# Reading a nanobody's interface with usherin

A tyrosine stands on one strand of a fibronectin type-III domain from human usherin, flanked in sequence by a glutamate and a serine. It marks the site we will study, a mixed surface of greasy, polar and charged side chains. Our binder is a 125-residue nanobody. All structures here are modelled, and each mutation's effect on binding is computed rather than measured.

Target sequence: GLRNFIVEQKENGRALLLQWSEPMRTNGVIKTYNIFSDGFLEYSGLNRQFLFRRLDPFTLYTLTLEACTRAGCAHSAPQPLWTDEA

Starting nanobody: QVQLVESGGGVVQPGRSLRLSCAASGSISDVKVMGWYRQAPGKQRELVASIIIVINRPNYADSVKGRFTISRDNSKNTMYLQMNSLKPEDTAVYYCYAVRYVEREGGYTEPITYWGQGTQVTVSS

A model of the two together, with the target as the first chain:
């Protein structure tokens, strides 16, 4: 299954640098990774690092990672993440 | 560079339909997401619909589900928004958008978002 994000605070609480691993098991070649924040798509691509910018400090964001192949998509559990205070 | 040109806006009565078009040109081969935002006067811009290109999967705001349909014609590099059962609250400037992701030093990615100039949709009796 999909693992949680490794998270680094950036820009004094206004960005999160997100990293993740390839899934241990896949049902084919990964076509894309998608990241959702509270239901909104923020990233789609094959790079496993994403700088999630323009965030509010000291704010809760609930993120979900999705990995998609020809067979379909698998989702992580929602991961609640707080930004630092400014 | 990605260029986006919207068309198809206008004034219609409630319950009628409009079809918006967004013609894309430039460095479009690495665009990952396309879609539509809208903004009414004095309000924040809101997502209407988007599509993740590589998996051809649309996503819709709750307020438009079942009424609006996003689609693409790859042969013309054009995206469409079919808007049925229009309501006065759908009145807004509609913006086509496209997103690329670029790698930066340090190995991370970040988005570059391109916007069209907008097309006005007005729903009134």
């Amino acid at each position: 299954g999909l693992r949680n994000f490794i998270v680094e605070q950036k820009e004094n609480g206004r960005a999160l640098l997100l990293q993740w691993s390839e899934p241990m098991r896949t049902n084919g070649v990964i076509k894309t990774y998608n990241i959702f924040s509270d239901g909104f798509l923020e990233y789609s691509g094959l790079n496993r690092q994403f700088l999630f910018r323009r965030l509010d400090p000291f704010t809760l964001y609930t993120l979900t990672l999705e990995a998609c192949t020809r067979a379909g998509c698998a989702h992580s559990a929602p991961q609640p993440l707080w930004t630092d205070e400014a | 560079q990605v260029q986006l040109v919207e068309s198809g806006g206008g004034v219609v009565q409630p319950g009628r339909s409009l079809r918006l078009s967004c013609a894309a040109s430039g460095s479009i081969s690495d665009v990952k997401v396309m879609g539509w935002y809208r903004q009414a006067p004095g309000k924040q811009r809101e997502l209407v619909a988007s599509i993740i290109i590589v998996i051809n999967r649309p996503n819709y705001a709750d307020s438009v589900k079942g009424r609006f349909t996003i689609s693409r014609d790859n042969s013309k590099n054009t995206m469409y928004l079919q808007m049925n059962s229009l309501k006065p609250e759908d009145t807004a400037v509609y913006y086509c958008y496209a997103v690329r992701y670029v790698e930066r030093e340090g190995g991370y990615t970040e988005p570059i978002t391109y916007w069209g100039q907008g097309t006005q949709v007005t729903v009134s009796s």

Residues are numbered sequentially along each chain, without an antibody numbering scheme. Every mutation is in the nanobody, and each round is compared with the best design so far.

## 1. I55R and E103Q

What happens when I55R in CDR2 is combined with E103Q in CDR3? The predicted loss is large, and the model can no longer place the nanobody reliably. Ile55 rests against the target's Cys68, whereas Glu103 only grazes the target's Asn47. Putting a long, charged arginine at a nonpolar contact is the likelier culprit, but the two effects cannot be separated.

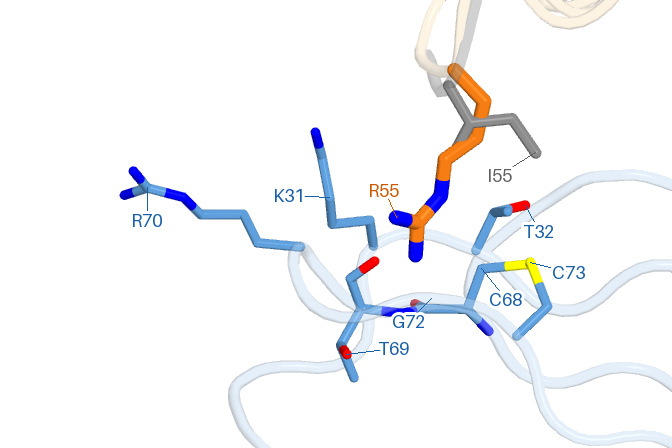
I55R, overlaid on the earlier pose near Lys31, Thr32 and Cys68, with the old side chain gray, the new one orange and target residues blue. Each close-up shows one of several predicted models, with close polar atoms joined by dashes; some don't hold up in repeat predictions, and the text doesn't count them.

## 2. Y101W

How does a larger ring, Y101W, fare in CDR3? Predicted affinity falls. Tyr101 lies against the target's Glu42, Tyr43, Ser44 and Phe50, and hydrogen-bonds to the backbone of Glu42 and Ser44. Tryptophan keeps the packing but loses the Ser44 bond, while nearby contacts rearrange. Tyrosine's shape and hydroxyl seem the closer match.

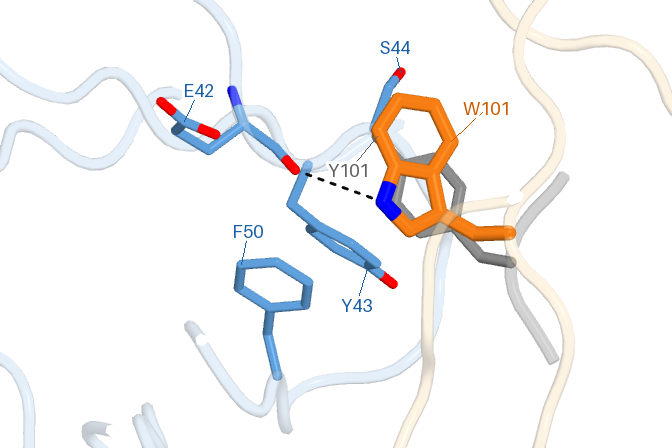
Y101W beside the target's Glu42, Tyr43, Ser44 and Phe50.

## 3. T109N

Further along CDR3, what does T109N do? It is far inferior by the score, with no dependable bound structure. Thr109 pairs backbone to backbone with the target's Gln49 and Leu51, much like a strand in a sheet, and leans on Asn47. The amide may disturb this arrangement, though without a trustworthy pose we cannot see how.

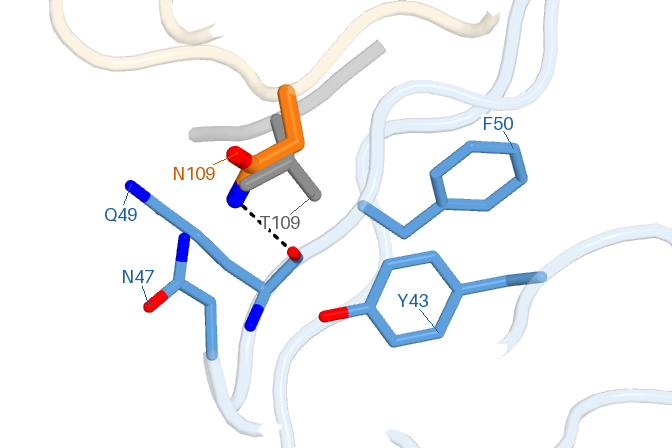
T109N with the target's Tyr43, Asn47, Gln49 and Phe50.

## 4. T109D

And what about aspartate at the same position, T109D? This brings a predicted gain and becomes the best design so far. Asp109 preserves the backbone pairing, and although it gives up one bond to the backbone of Gln49, it now hydrogen-bonds to the target's Tyr43 and Asn47. Asparagine is nearly the same size, so the advantage probably lies in the carboxylate, a strong acceptor for hydroxyl and amide donors.

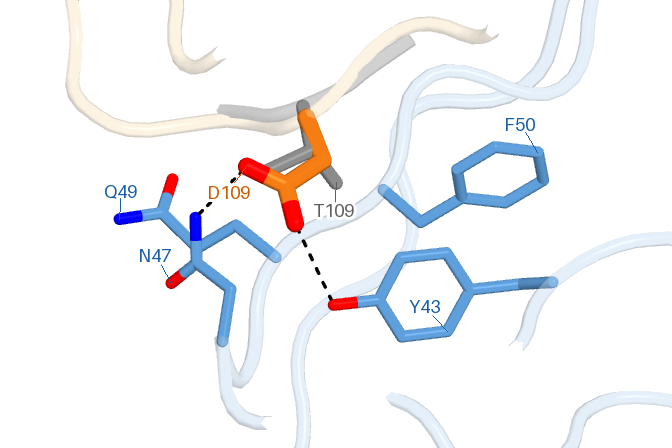
T109D with the target's Tyr43, Asn47, Gln49 and Phe50.

## 5. V54A

What follows from trimming a CDR2 side chain with V54A? Predicted affinity rises, and Ala54 is carried forward alongside Asp109. Valine touches the target's Lys31 and Thr32, while alanine touches only Thr32. Losing a contact does not itself explain a gain, but the branched valine may be a little crowded against these polar residues.

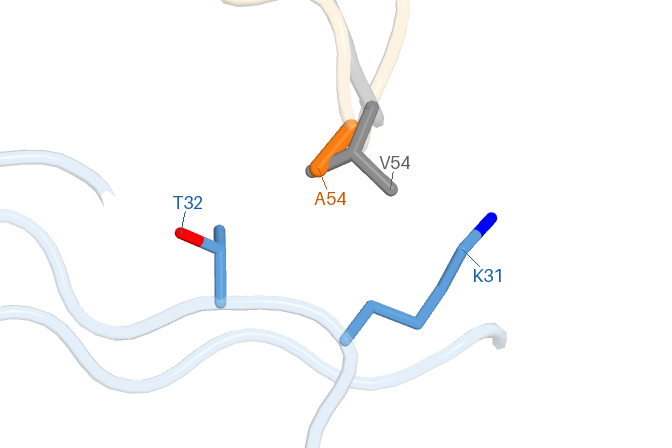
V54A next to the target's Lys31 and Thr32.

## 6. D109Q

How does position 109 respond to a longer, neutral side chain, D109Q? The result is a large predicted loss. Glutamine still touches the target's Tyr43 and Asn47 but hydrogen-bonds to neither. The backbone pairing with Gln49 goes too, as does the bond from the nanobody's Gly107 to Asn47. A mismatched side chain apparently unsettles the loop around it.

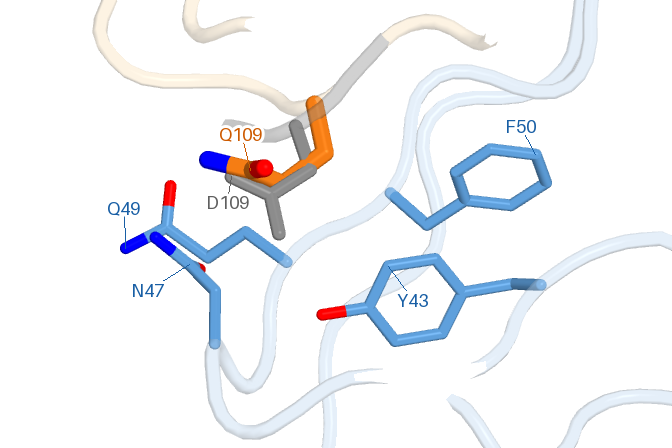
D109Q among the target's Tyr43, Asn47, Gln49 and Phe50.

## 7. E103M and G107D

What comes of two CDR3 mutations together, E103M and G107D? The pair is inferior by the score. Methionine skims the target's Asn47 just as glutamate does, and Asp107 retains glycine's backbone bond to that residue. The contacts offer no explanation, and neither mutation can be singled out.

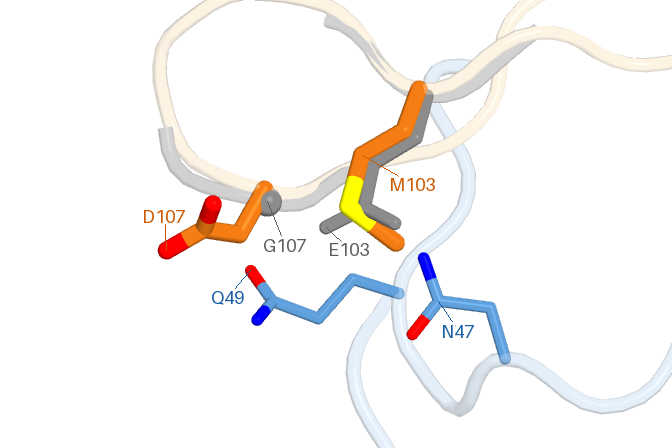
G107D and E103M near the target's Asn47 and Gln49.

## 8. R57N and D109S

Where does R57N in CDR2, paired with D109S, leave us? Predicted affinity drops sharply. Arg57 forms a salt bridge with the target's Glu66, whereas asparagine finds no lasting partner. Ser109 keeps the backbone pairing and the Asn47 hydrogen bond but loses the one to Tyr43. Either missing interaction could contribute.

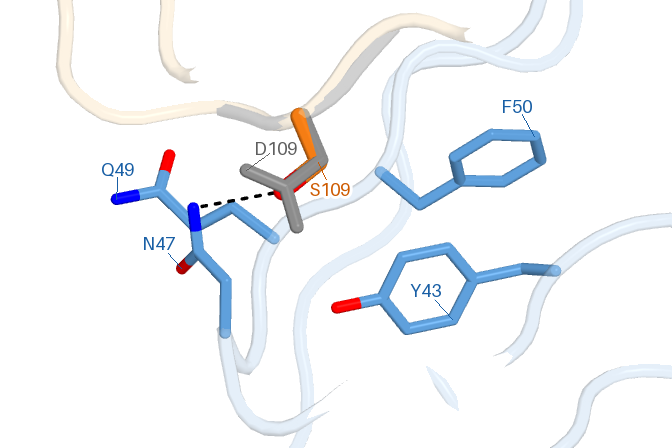
D109S with the target's Tyr43, Asn47, Gln49 and Phe50.

## 9. I52V and Y101F

Each removes just one heavy atom, so what do I52V in CDR2 and Y101F in CDR3 do together? They produce a large predicted loss. Ile52 nestles against the target's Asn34 and Leu41, which the shorter valine hardly reaches. Phe101 preserves the ring's packing, but without a hydroxyl it loses the bond to the backbone of Glu42. Both changes plausibly cost something, in unknown shares.

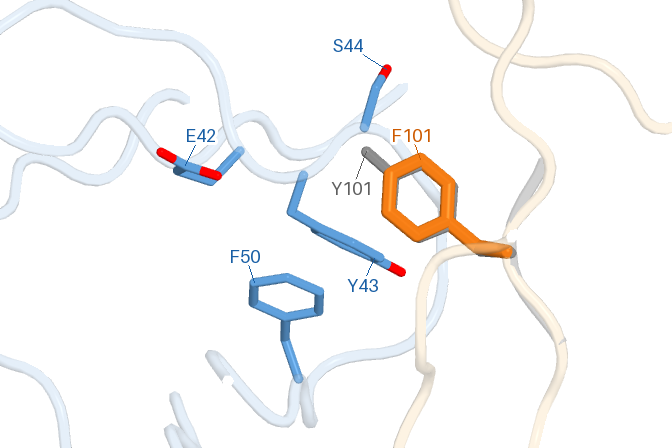
Y101F beside the target's Glu42, Tyr43, Ser44 and Phe50.

## 10. Y101M

What if the ring gives way to a flexible chain, Y101M? The design is far inferior by the score, and its placement becomes uncertain. Methionine offers neither a flat face for the target's Tyr43 and Phe50 nor a hydroxyl for the nearby backbone. Taken with the tryptophan and phenylalanine variants, this suggests that the site favors tyrosine's combination of the two.

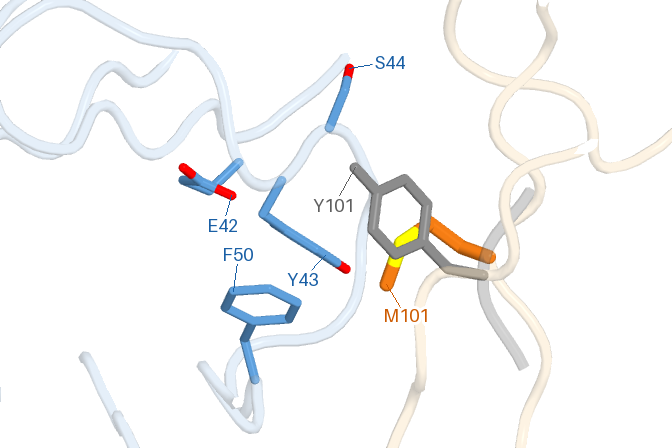
Y101M, overlaid on the earlier pose by the target's Glu42, Tyr43, Ser44 and Phe50.

## 11. I52L

How does isoleucine compare with its isomer in I52L? Predicted affinity falls steeply with leucine. It holds on to the target's Leu41 but loses Asn34, and a new bond from the nanobody's Tyr101 to the backbone of Tyr43 does not compensate. The two side chains are equal in size, so the position of the branch probably matters.

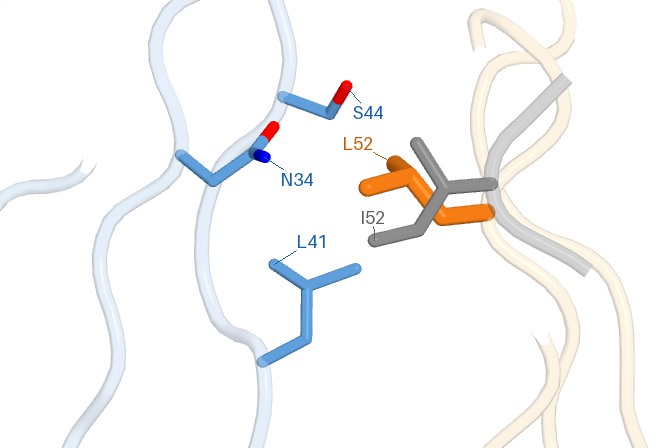
I52L near the target's Asn34, Leu41 and Ser44.

## 12. D109E

What happens if we keep the charge and add a methylene, D109E? There is a predicted loss, though a milder one than with glutamine. Glu109 still hydrogen-bonds to the target's Tyr43, but it loses the Asn47 bond and the backbone pairing with Gln49. The carboxylate seems useful, yet it fits best on the shorter side chain.

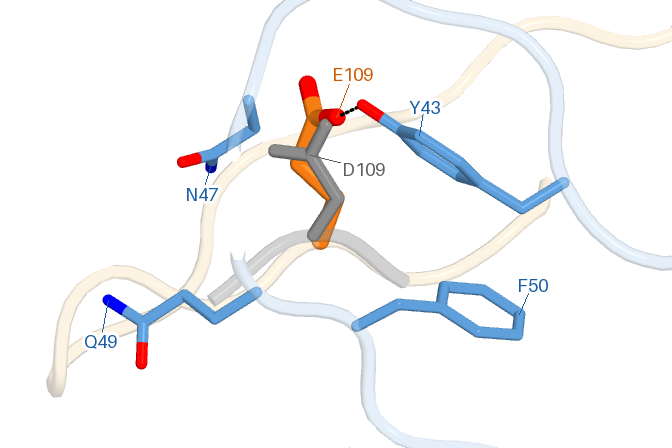
D109E among the target's Tyr43, Asn47, Gln49 and Phe50.

## 13. P111F

What does an aromatic ring do later in CDR3, with P111F? The predicted loss is large, and no convincing complex emerges. Pro111 sits against the target's Phe50. Another phenylalanine might seem a natural partner, but its broad, rigid ring may not fit there, an idea we cannot check without a reliable pose.

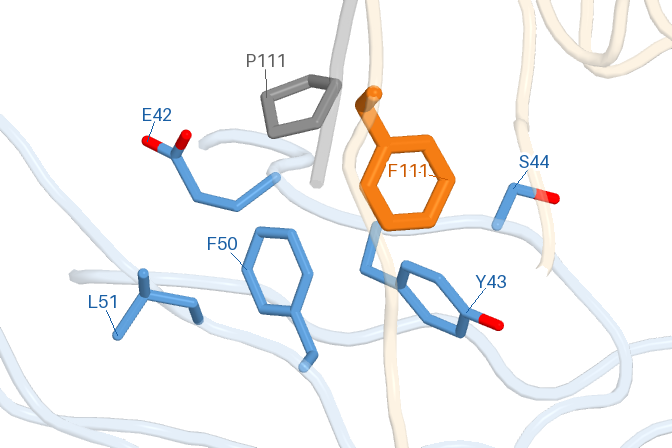
P111F, overlaid on the earlier pose near the target's Glu42, Tyr43, Phe50 and Leu51.

## 14. K32N

Turning to CDR1, what is the effect of K32N? Predicted affinity is essentially unchanged, so Lys32 stays. Both side chains touch the target's Ser44, and asparagine adds a hydrogen bond to its backbone. An extra bond need not pay, perhaps because it merely replaces one with water.

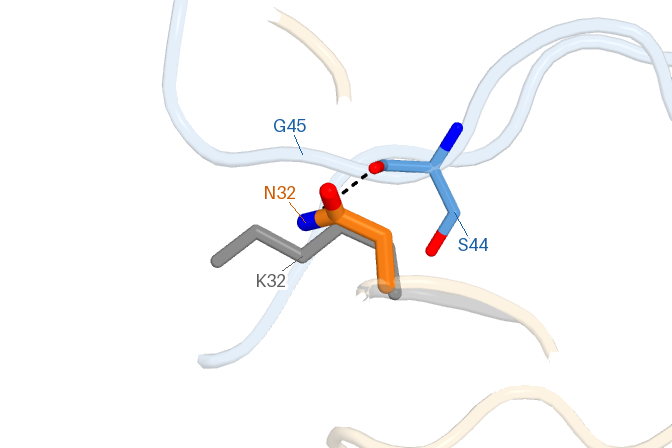
K32N beside the target's Ser44 and Gly45.

## 15. D109W

What does the bulkiest side chain do at position 109, in D109W? It is much inferior by the score. Tryptophan hydrogen-bonds to the target's Asn47 but loses Tyr43 and the backbone pairing with Gln49, and the nanobody's Gly107 releases Asn47. All three longer replacements for aspartate break that Gln49 pairing, which suggests that space is limited.

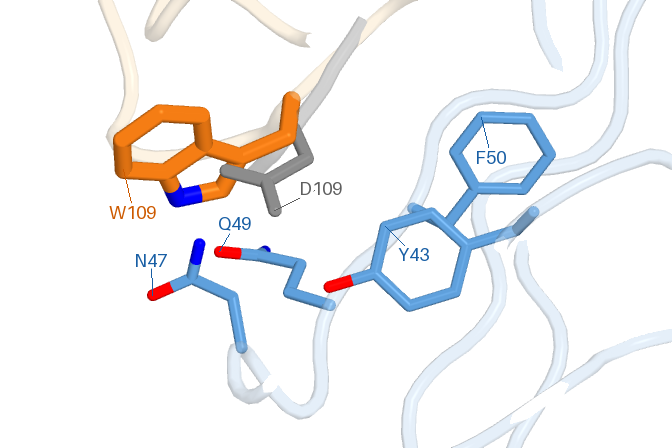
D109W with the target's Tyr43, Asn47, Gln49 and Phe50.

## 16. E103T and P111R

How do E103T and P111R fare together in CDR3? Predicted affinity rises, and both mutations join the best design so far. Thr103, like glutamate, only brushes the target's Asn47. Arg111 trades proline's contact with Phe50 for a salt bridge to the target's Glu42, and the nanobody's Tyr101 gains a bond to the backbone of Tyr43. The new charge pair is an attractive explanation, although neither mutation is tested alone.

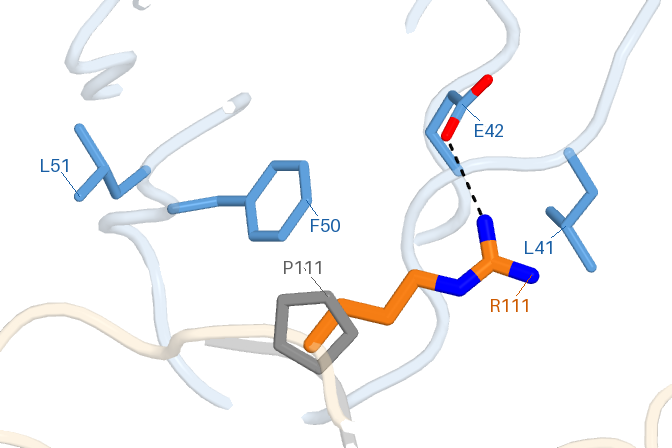
P111R near the target's Leu41, Glu42, Phe50 and Leu51.

## 17. R57G and R111L

What follows when two arginines are replaced, by R57G and R111L? We see a large predicted loss. Gly57 has no side chain to reach the target's Glu66, and Leu111 exchanges the Glu42 salt bridge for contact with Phe50. The nanobody's Tyr101 also loses its bond to Tyr43. This fits a role for the charge pairs without telling us which matters more.

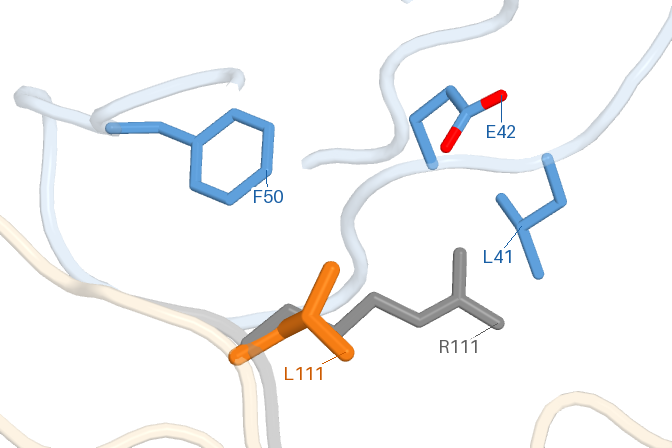
R111L near the target's Leu41, Glu42 and Phe50.

## 18. G107R

What about an arginine in the middle of CDR3, G107R? The score is about level, and Gly107 is retained. Either residue bonds to the target's Asn47 through its own backbone, and the arginine side chain gains no partner. Elsewhere, the nanobody's Ile52 slips off Asn34 with no evident penalty, so that contact alone may not explain the I52L result.

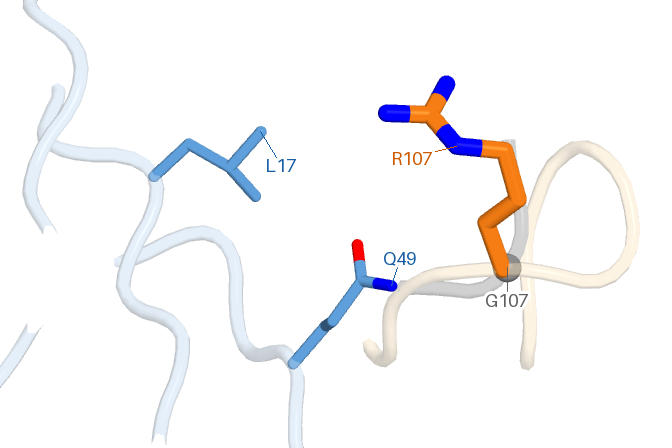
G107R near the target's Leu17 and Gln49.

## What this target wants

The best design overall comes from round 16 and carries V54A, E103T, T109D and P111R. It is far superior to the starting nanobody by the score, and its interface is modelled with confidence.

Final nanobody: QVQLVESGGGVVQPGRSLRLSCAASGSISDVKVMGWYRQAPGKQRELVASIIIAINRPNYADSVKGRFTISRDNSKNTMYLQMNSLKPEDTAVYYCYAVRYVTREGGYDERITYWGQGTQVTVSS

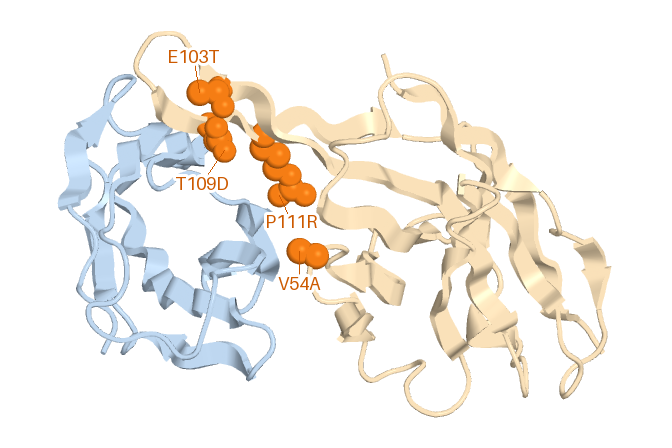
The whole final complex, with the target pale blue, the nanobody pale orange and side chains that differ from the start as orange spheres.

The predictions favor an interface centered on CDR3. At position 109 they prefer aspartate, short enough to preserve backbone pairing with the target's Gln49 and Leu51 while accepting hydrogen bonds from Tyr43 and Asn47. At 101 they prefer tyrosine, with its ring against Tyr43 and Phe50 and hydrogen bonds to the target's backbone. The nanobody's Tyr108, lying on Leu17, Gln49 and Leu51, and Glu110, paired with Arg53, complete this region but are never varied.

In CDR2, the favored residues are isoleucine at 52, against the target's Leu41, and a small alanine at 54, against Thr32. Ile55 by Cys68 also looks worth keeping, as do Arg57 and Arg111 opposite the target's Glu66 and Glu42, though the evidence for these three comes from paired mutations. Positions 32 and 107 each tolerate an alternative with no predicted benefit.

The predictions argue against amides or long side chains at 109, replacing Tyr101, leucine at 52 and phenylalanine at 111. At the sensitive positions, even close chemical relatives bring predicted losses, so length, branching and charge all need to match the target.